# Reshaping a nanobody's interface with TusB

Our starting design was a nanobody of 113 residues, modelled against TusB, a sulfurtransferase complex subunit from Endozoicomonadaceae. Every structure and outcome here is a computed prediction, and none was measured in an assay.

The target sequence: MAILHLINKPGEPINLCQRTLTSGDGILLLEDGIYLLNSNTSLLSTLTENHSIYFLDNDHRARGTLVHVKNIIAVDYAQFVDLTICYDHVISWF

The starting nanobody: DVQLVESGGGLVQPGGSLRLSCAASESIFRSKLMAWYRQGPGEQRELVAVISKRGTALYADSVKGRFTISRDNAKNMVYLLMSNLRPEDTAVYYCNRPYREPWGQGTQVTVSS

Backbone model:
Amino acid sequence: MAILHLINKPGEPINLCQRTLTSGDGILLLEDGIYLLNSNTSLLSTLTENHSIYFLDNDHRARGTLVHVKNIIAVDYAQFVDLTICYDHVISWF
Amino acid sequence: DVQLVESGGGLVQPGGSLRLSCAASESIFRSKLMAWYRQGPGEQRELVAVISKRGTALYADSVKGRFTISRDNAKNMVYLLMSNLRPEDTAVYYCNRPYREPWGQGTQVTVSS
């Protein structure tokens, strides 16, 4: 069973999400969660070792963030929708 | 019976192309997502591309526009077409379900002039 975890803001949501992560789970950053790309690069780099990390490209461009974390995946809205179908469950950490 | 067999690697010049193949047992191929990873010397295994069962392909930024992932659900095969290869693409390439044991032996790709 694989879960897609949605993170829409910085702060505690990513920390709470980490407690529930299991093998094969994915993480998707959207809205203000995009700022984690700059504020939490060390954490995200560690998470990529065992989890797919995605970010909504439109939200990234709207905020002008920089992507320094290696091997995370930009997605558009259509790809985001398909990902929600590909995981067994979706959990929002809003 | 859990099998992952990667093939198609080799030595190629910069700018060249290779097509990698992955044969997966049916139990592995039932996964809604299949992916290609690579591991360079002294590095951790890193995600290269992901493909959904419906054929939606996603790519790491370093390979976008140069690599194409595809799958044949009837044959339980996943492919990675690599074009415009660079020395930094040198690695052992693996296919799998996202971040799940077991892993195959991988296939070596070496890009060198």

Numbering runs sequentially along each chain, with no antibody scheme applied.

The nanobody's CDR2 laid Leu58 against the target's Tyr54, Ile73, Val75, Gln79 and Leu83, while its Ser52, Arg54 and Thr56 made polar contacts with the target's Asp82. In CDR1, Lys32 and Leu33 met the target's Cys86. In CDR3, Tyr99 lay along target residues 48 to 52, and Arg100 touched the target's Ser23. The framework took part too, with Gln44, Glu46 and Leu47 meeting the target's Glu49, Asn71 and Ile73, respectively.

A script chose the changes, and each round was built on the current lead and compared with it.

## 1. Leu58 to Gln

We begin in CDR2, where changing Leu58 to Gln ranked far worse. Leucine had rested against the target's Tyr54, Ile73, Val75, Gln79 and Leu83, but with glutamine the nanobody could not be placed reliably. That patch is mostly hydrophobic, and it plausibly offered a polar amide too little in return for shedding its water. The starting design remained the lead.

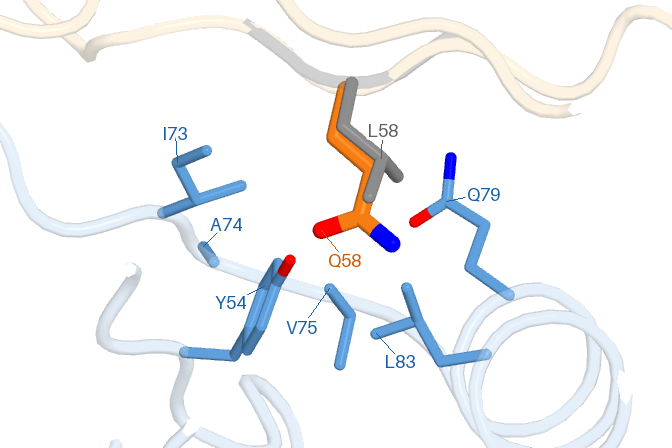
Leu58 to Gln, laid onto the earlier pose near target Tyr54, Ile73, Val75 and Leu83, with the old side chain gray, the new one orange and the target's residues blue. These views use one predicted model apiece and draw its polar contacts as dashes; some don't hold up in repeat predictions, and the text doesn't count them.

## 2. Pro98 to Met

Changing Pro98 to Met in CDR3 ranked better. Proline had only grazed the target's Gly24 and Ser52, and methionine extended that light contact to Tyr54 and Tyr87, while the binder's Arg100 came away from the target's Ser23. Such faint contacts explain little, so the benefit may have come from releasing proline's constraint on the backbone. Met98 was carried forward.

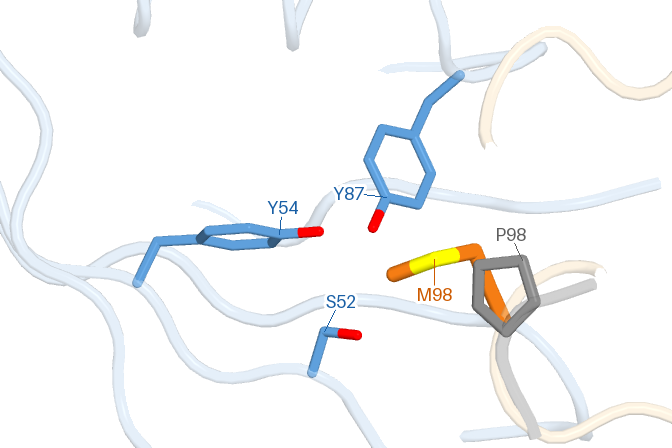
Pro98 to Met, shown with target Ser52, Tyr54 and Tyr87.

## 3. Leu33 to Phe

In CDR1, Leu33 to Phe ranked worse. The ring kept leucine's contacts with the target's Cys86 and Tyr87 and also reached Leu83. Elsewhere, the binder's Lys32 gained a salt bridge to the target's Asp88, but Tyr99 lost its backbone hydrogen bond to the target's Ser23. Perhaps the bulkier side chain nudged the nanobody off its seating. Leu33 stayed.

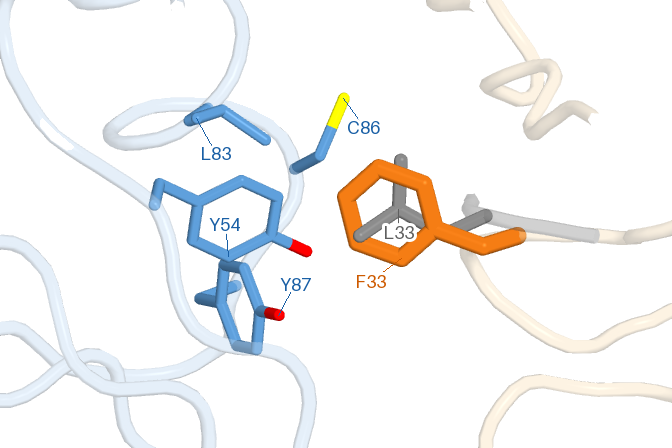
Leu33 to Phe, beside target Tyr54, Leu83, Cys86 and Tyr87.

## 4. Met98 to Ser and Tyr99 to Thr

Together, Met98 to Ser and Tyr99 to Thr ranked worse than the current lead. Ser98 settled against the target's Gly24. Thr99 made new hydrogen bonds to the target backbone at Gly24 and Asn50, but gave up tyrosine's bond to Thr48 and its contact with Glu49 and His51. Losing the ring's broad surface is a reasonable explanation, although the pair cannot be separated. Neither change was kept.

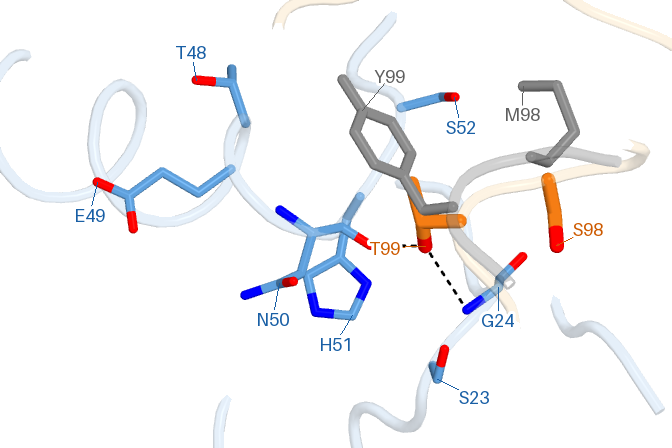
Met98 to Ser and Tyr99 to Thr, with target Ser23, Gly24 and the stretch from Thr48 to Ser52.

## 5. Leu33 to Ile and Arg54 to Pro

The variant combining Leu33 to Ile with Arg54 to Pro also ranked worse. Isoleucine met the target's Cys86 and Tyr87 just as leucine had. In CDR2, arginine had been only lightly touching the target's Asp82 in the current lead, and proline brushed Cys86 instead. The cost could have come from isoleucine's branching, the lost positive charge or a stiffened loop, and the contacts did not say which. Both changes were dropped.

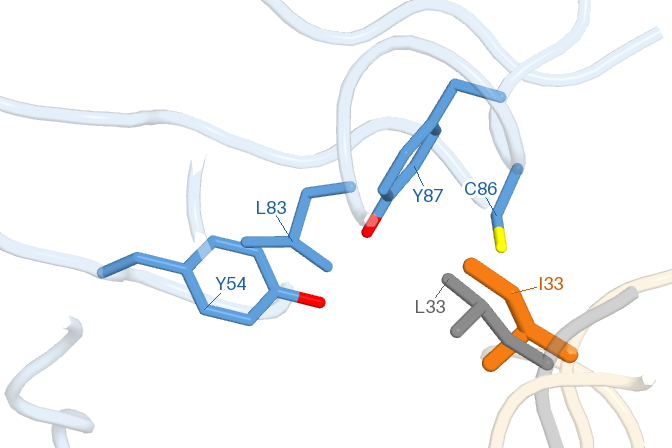
Leu33 to Ile, near target Tyr54, Leu83, Cys86 and Tyr87.

## 6. Glu101 to Asp

Glu101 to Asp, in CDR3, left the ranking about the same. Neither side chain made lasting contact with the target, so shortening the acid while keeping its charge presumably gave the interface little to respond to. The lead kept Glu101.

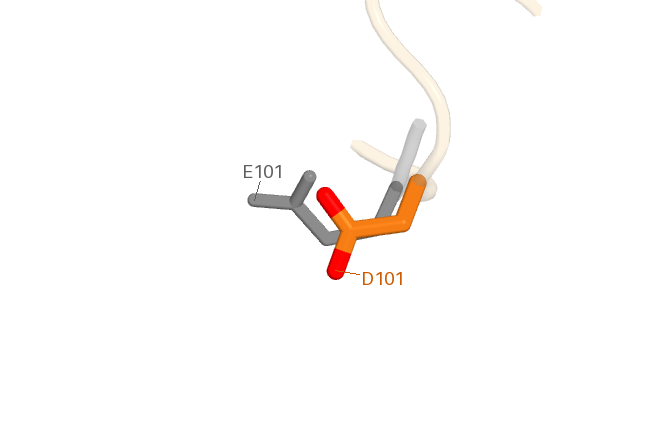
Glu101 to Asp, with no target residue close enough to be drawn.

## 7. Leu58 to Gly and Arg100 to Ser

With Leu58 to Gly and Arg100 to Ser, the design ranked far worse. No dependable binding geometry emerged. Glycine removed the side chain that had covered the target's hydrophobic patch around Ile73 and Val75, and serine replaced an arginine that had leaned on the target's Gly24. Round 1 makes position 58 the likelier cause, though Arg100 was never changed alone. The lead was unchanged.

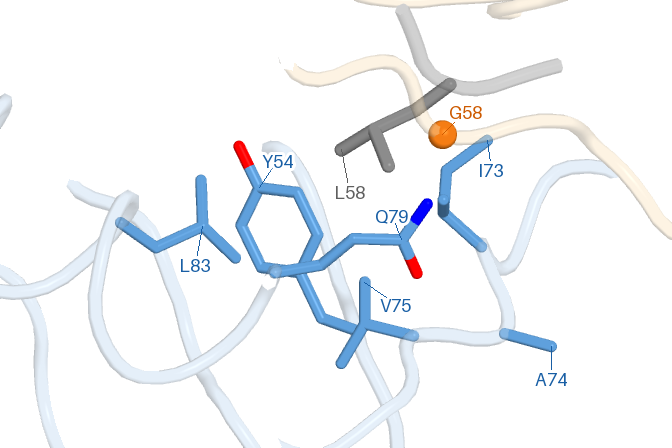
Leu58 to Gly, by target Tyr54, Ile73, Val75, Gln79 and Leu83.

## 8. Leu58 to Met

Leu58 to Met ranked better. Methionine let go of the target's Tyr54 but held Ile73, Val75, Gln79 and Leu83. Hydrogen bonds also appeared from the binder's Ala57 backbone to the target's Gln79, and from the binder's Gln44 to the target's Glu49.

Compare this with glutamine, which is similar in length and also flexible, but polar. The contrast suggests that the patch needed a hydrophobic partner, and that an unbranched one let the neighbouring backbone settle more comfortably. Met58 joined Met98 in the current lead.

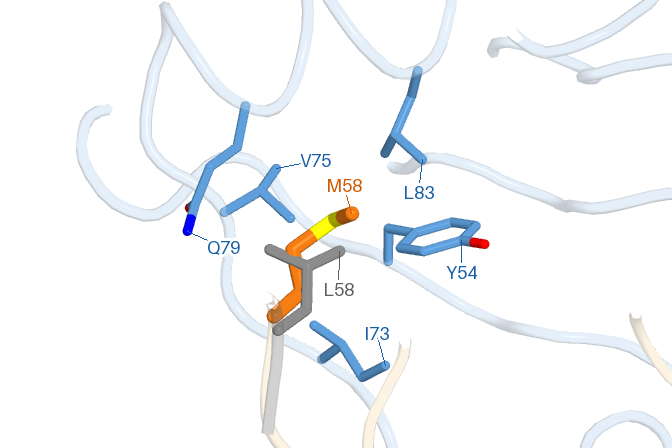
Leu58 to Met, against target Tyr54, Ile73, Val75, Gln79 and Leu83.

## 9. Met98 to Asn

Back in CDR3, Met98 to Asn ranked about level with the lead. Asparagine exchanged methionine's glancing contacts for closer contact with the target's Gly24, including a hydrogen bond to its backbone. Meanwhile, the binder's Tyr99 lost its backbone bond to the target's Ser23. Gain and loss may have cancelled, and the position evidently did not require a hydrophobic residue. Met98 was retained.

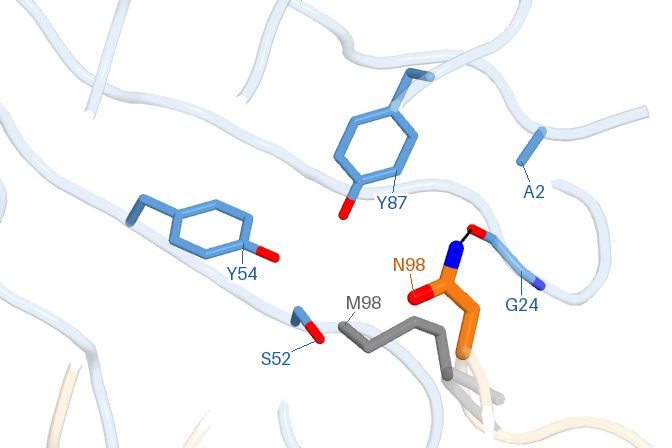
Met98 to Asn, shown with target Ala2, Gly24, Ser52, Tyr54 and Tyr87.

## 10. Met98 to Asp and Tyr99 to Trp

The pairing of Met98 to Asp and Tyr99 to Trp ranked better. Asp98 sat against the target's Gly24. Tryptophan preserved tyrosine's contact with the target's Glu49, Asn50 and His51, and traded the hydrogen bonds to Ser23 and Thr48 for one to the target's Ser52. The binder's Arg100 also came to rest on the target's Ser23 and Gly24.

An indole offers a broad face and a hydrogen-bond donor, which could suit this polar stretch. Still, the improvement belongs to the pair, since neither change was made alone. Both went into the new lead.

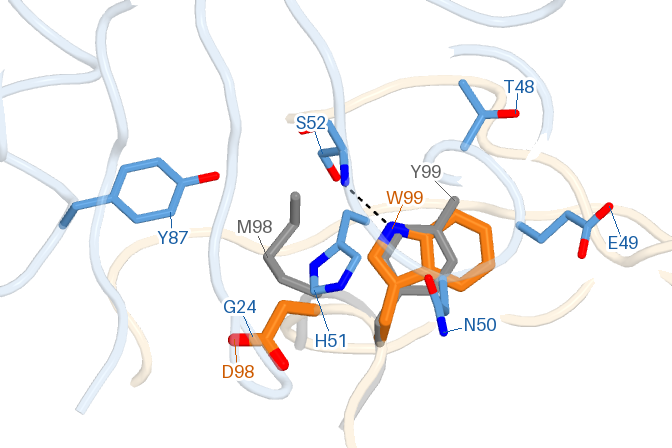
Met98 to Asp and Tyr99 to Trp, with target Gly24, Thr48 to Ser52, and Tyr87.

## 11. Asp98 to Glu

Lengthening Asp98 to Glu made no real difference to the ranking. Glutamate left the target's Gly24 and reached far enough to hydrogen-bond with the target's Ser52, Tyr54 and Tyr87, while the binder's Arg100 lost Ser23. That network looks attractive, but a carboxylate pays to leave water, which may have offset the new bonds. Asp98 stayed.

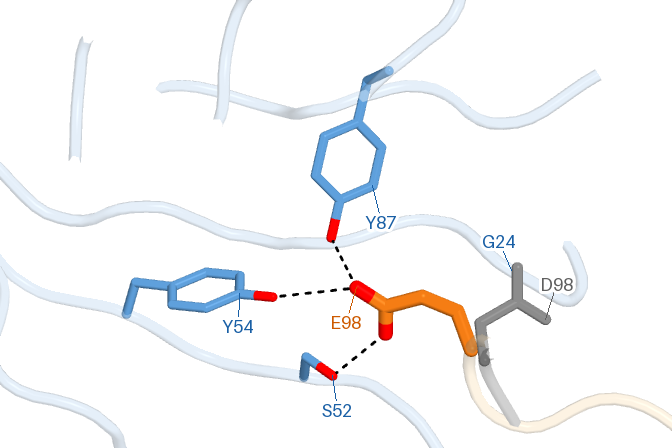
Asp98 to Glu, among target Gly24, Ser52, Tyr54 and Tyr87.

## 12. Trp99 to Arg

When we look at Trp99 to Arg, we find a design that ranked far worse. Arginine still touched the target's Asn50 and His51, still bonded to its Ser52, and added a bond to the Thr48 backbone. But contact with Glu49 disappeared, the binder's Leu47 left the target's Ser52, and Arg100 left Ser23 and Gly24. A flexible, charged chain apparently could not support the surrounding interface as the rigid ring had. The lead kept Trp99.

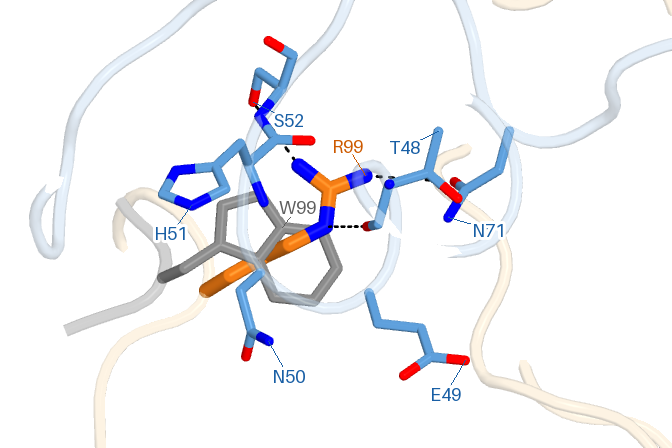
Trp99 to Arg, alongside target Thr48 to Ser52 and Asn71.

## 13. Ala57 to Asn

The ranking hardly moved for Ala57 to Asn in CDR2. Both residues hydrogen-bonded to the target's Gln79 through their own backbone, so the side chain probably had little to do. Alanine remained.

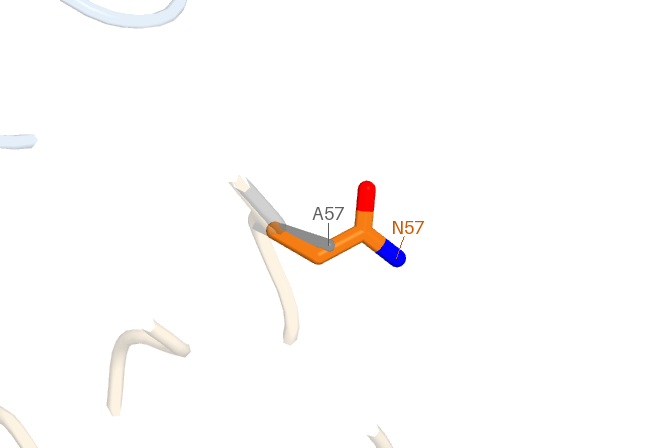
Ala57 to Asn, with no target residue near enough to appear.

## 14. Trp99 to Ser

Trp99 to Ser ranked far worse. Serine touched only the target's Asn50, giving up Glu49, His51 and the hydrogen bond to Ser52. In the framework, the binder's Glu46 lost its bond to the target's Asn71, and the Leu47 backbone picked one up. With Asp98 held constant, both a small replacement and a long one had now ranked far below tryptophan, which points to the aromatic surface itself. Trp99 stayed.

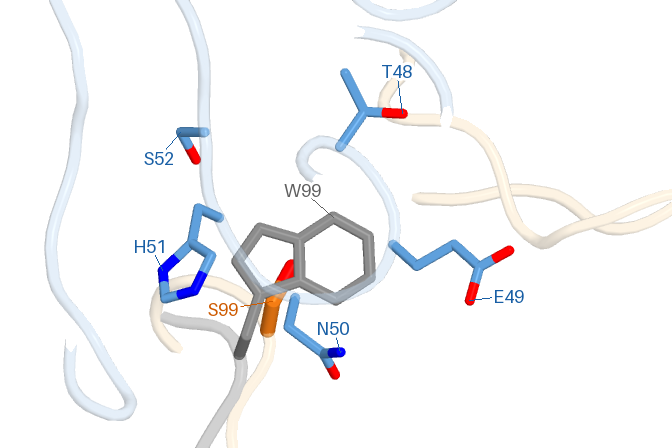
Trp99 to Ser, beside the target stretch from Thr48 to Ser52.

## 15. Tyr59 to Leu

For Tyr59 to Leu in CDR2, the ranking was essentially unchanged. Tyrosine had skimmed the target's Ile73 and Ala74, and leucine skimmed only Ile73, while the binder's Leu47 gained a backbone bond to the target's Asn71. This ring, at the margin of the interface, seemed dispensable. The change was not adopted.

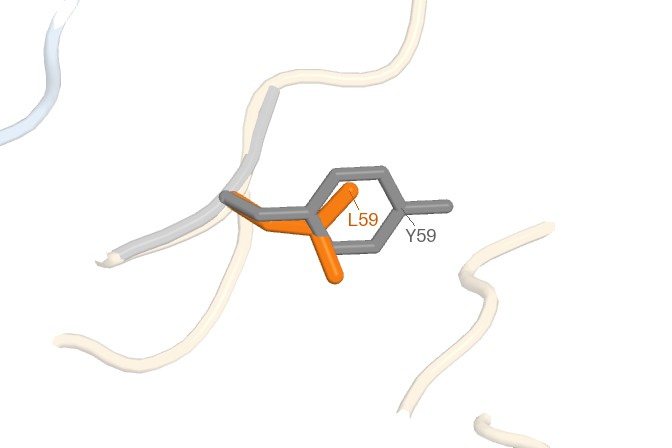
Tyr59 to Leu, with no target residue within drawing distance.

## 16. Val50 to Asn and Tyr59 to Val

Val50 to Asn, combined with Tyr59 to Val, ranked worse. Asn50 in the binder's CDR2 replaced valine's hydrophobic contact on the target's Ile73 with a hydrogen bond to Tyr54, and the binder's Leu47 lost the target's Ser52. Val59 just brushed Ile73. Since position 59 had tolerated leucine, suspicion falls on the polar residue at 50, though it was not isolated. Neither change was kept.

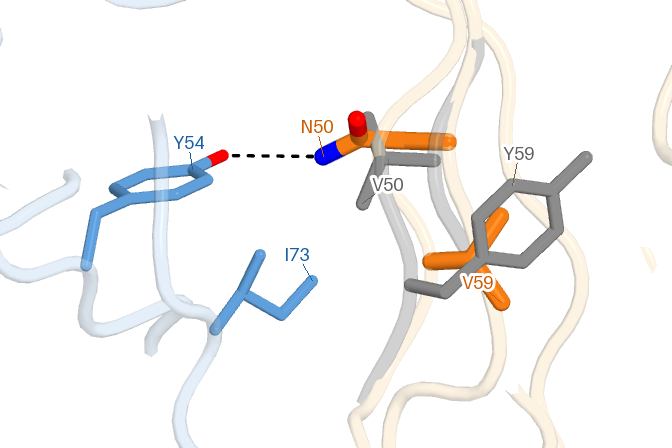
Val50 to Asn and Tyr59 to Val, near target Tyr54 and Ile73.

## What the predictions favor

The best design overall came from round 10 and carried Leu58 to Met, Pro98 to Asp and Tyr99 to Trp. It ranked far better than the start, and its interface was predicted with confidence.

Its sequence: DVQLVESGGGLVQPGGSLRLSCAASESIFRSKLMAWYRQGPGEQRELVAVISKRGTAMYADSVKGRFTISRDNAKNMVYLLMSNLRPEDTAVYYCNRDWREPWGQGTQVTVSS

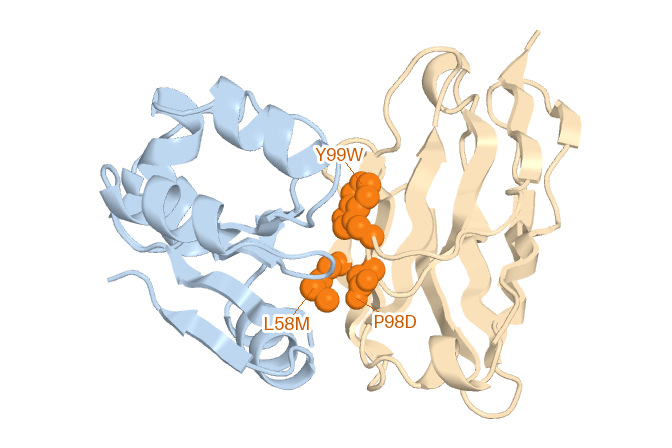
The whole final complex, with the target pale blue, the binder pale orange and the side chains that differ from the start as orange spheres.

So what does this target want from a binder? The predictions favor a hydrophobic side chain at position 58, with methionine the best of those tried, over the target's Val75, Gln79 and Leu83. They also favor a large aromatic at 99, tryptophan in the best design, along target residues 49 to 52.

In support, the models favor keeping Leu33 by the target's Cys86 and Tyr87, and probably Val50 on its Ile73. The binder's Ser52, Arg54 and Thr56 supplied polar partners for the target's Asp82, though their individual worth was not established. Position 98 accepted methionine, asparagine or an acid, depending on the background, and positions 57, 59 and 101 each tolerated a substitution.

The predictions argue against glutamine and probably glycine at 58, small or charged residues at 99, phenylalanine at 33 and the original proline at 98. Above all, they favor keeping the hydrophobic and aromatic contacts intact over trading them for new hydrogen bonds.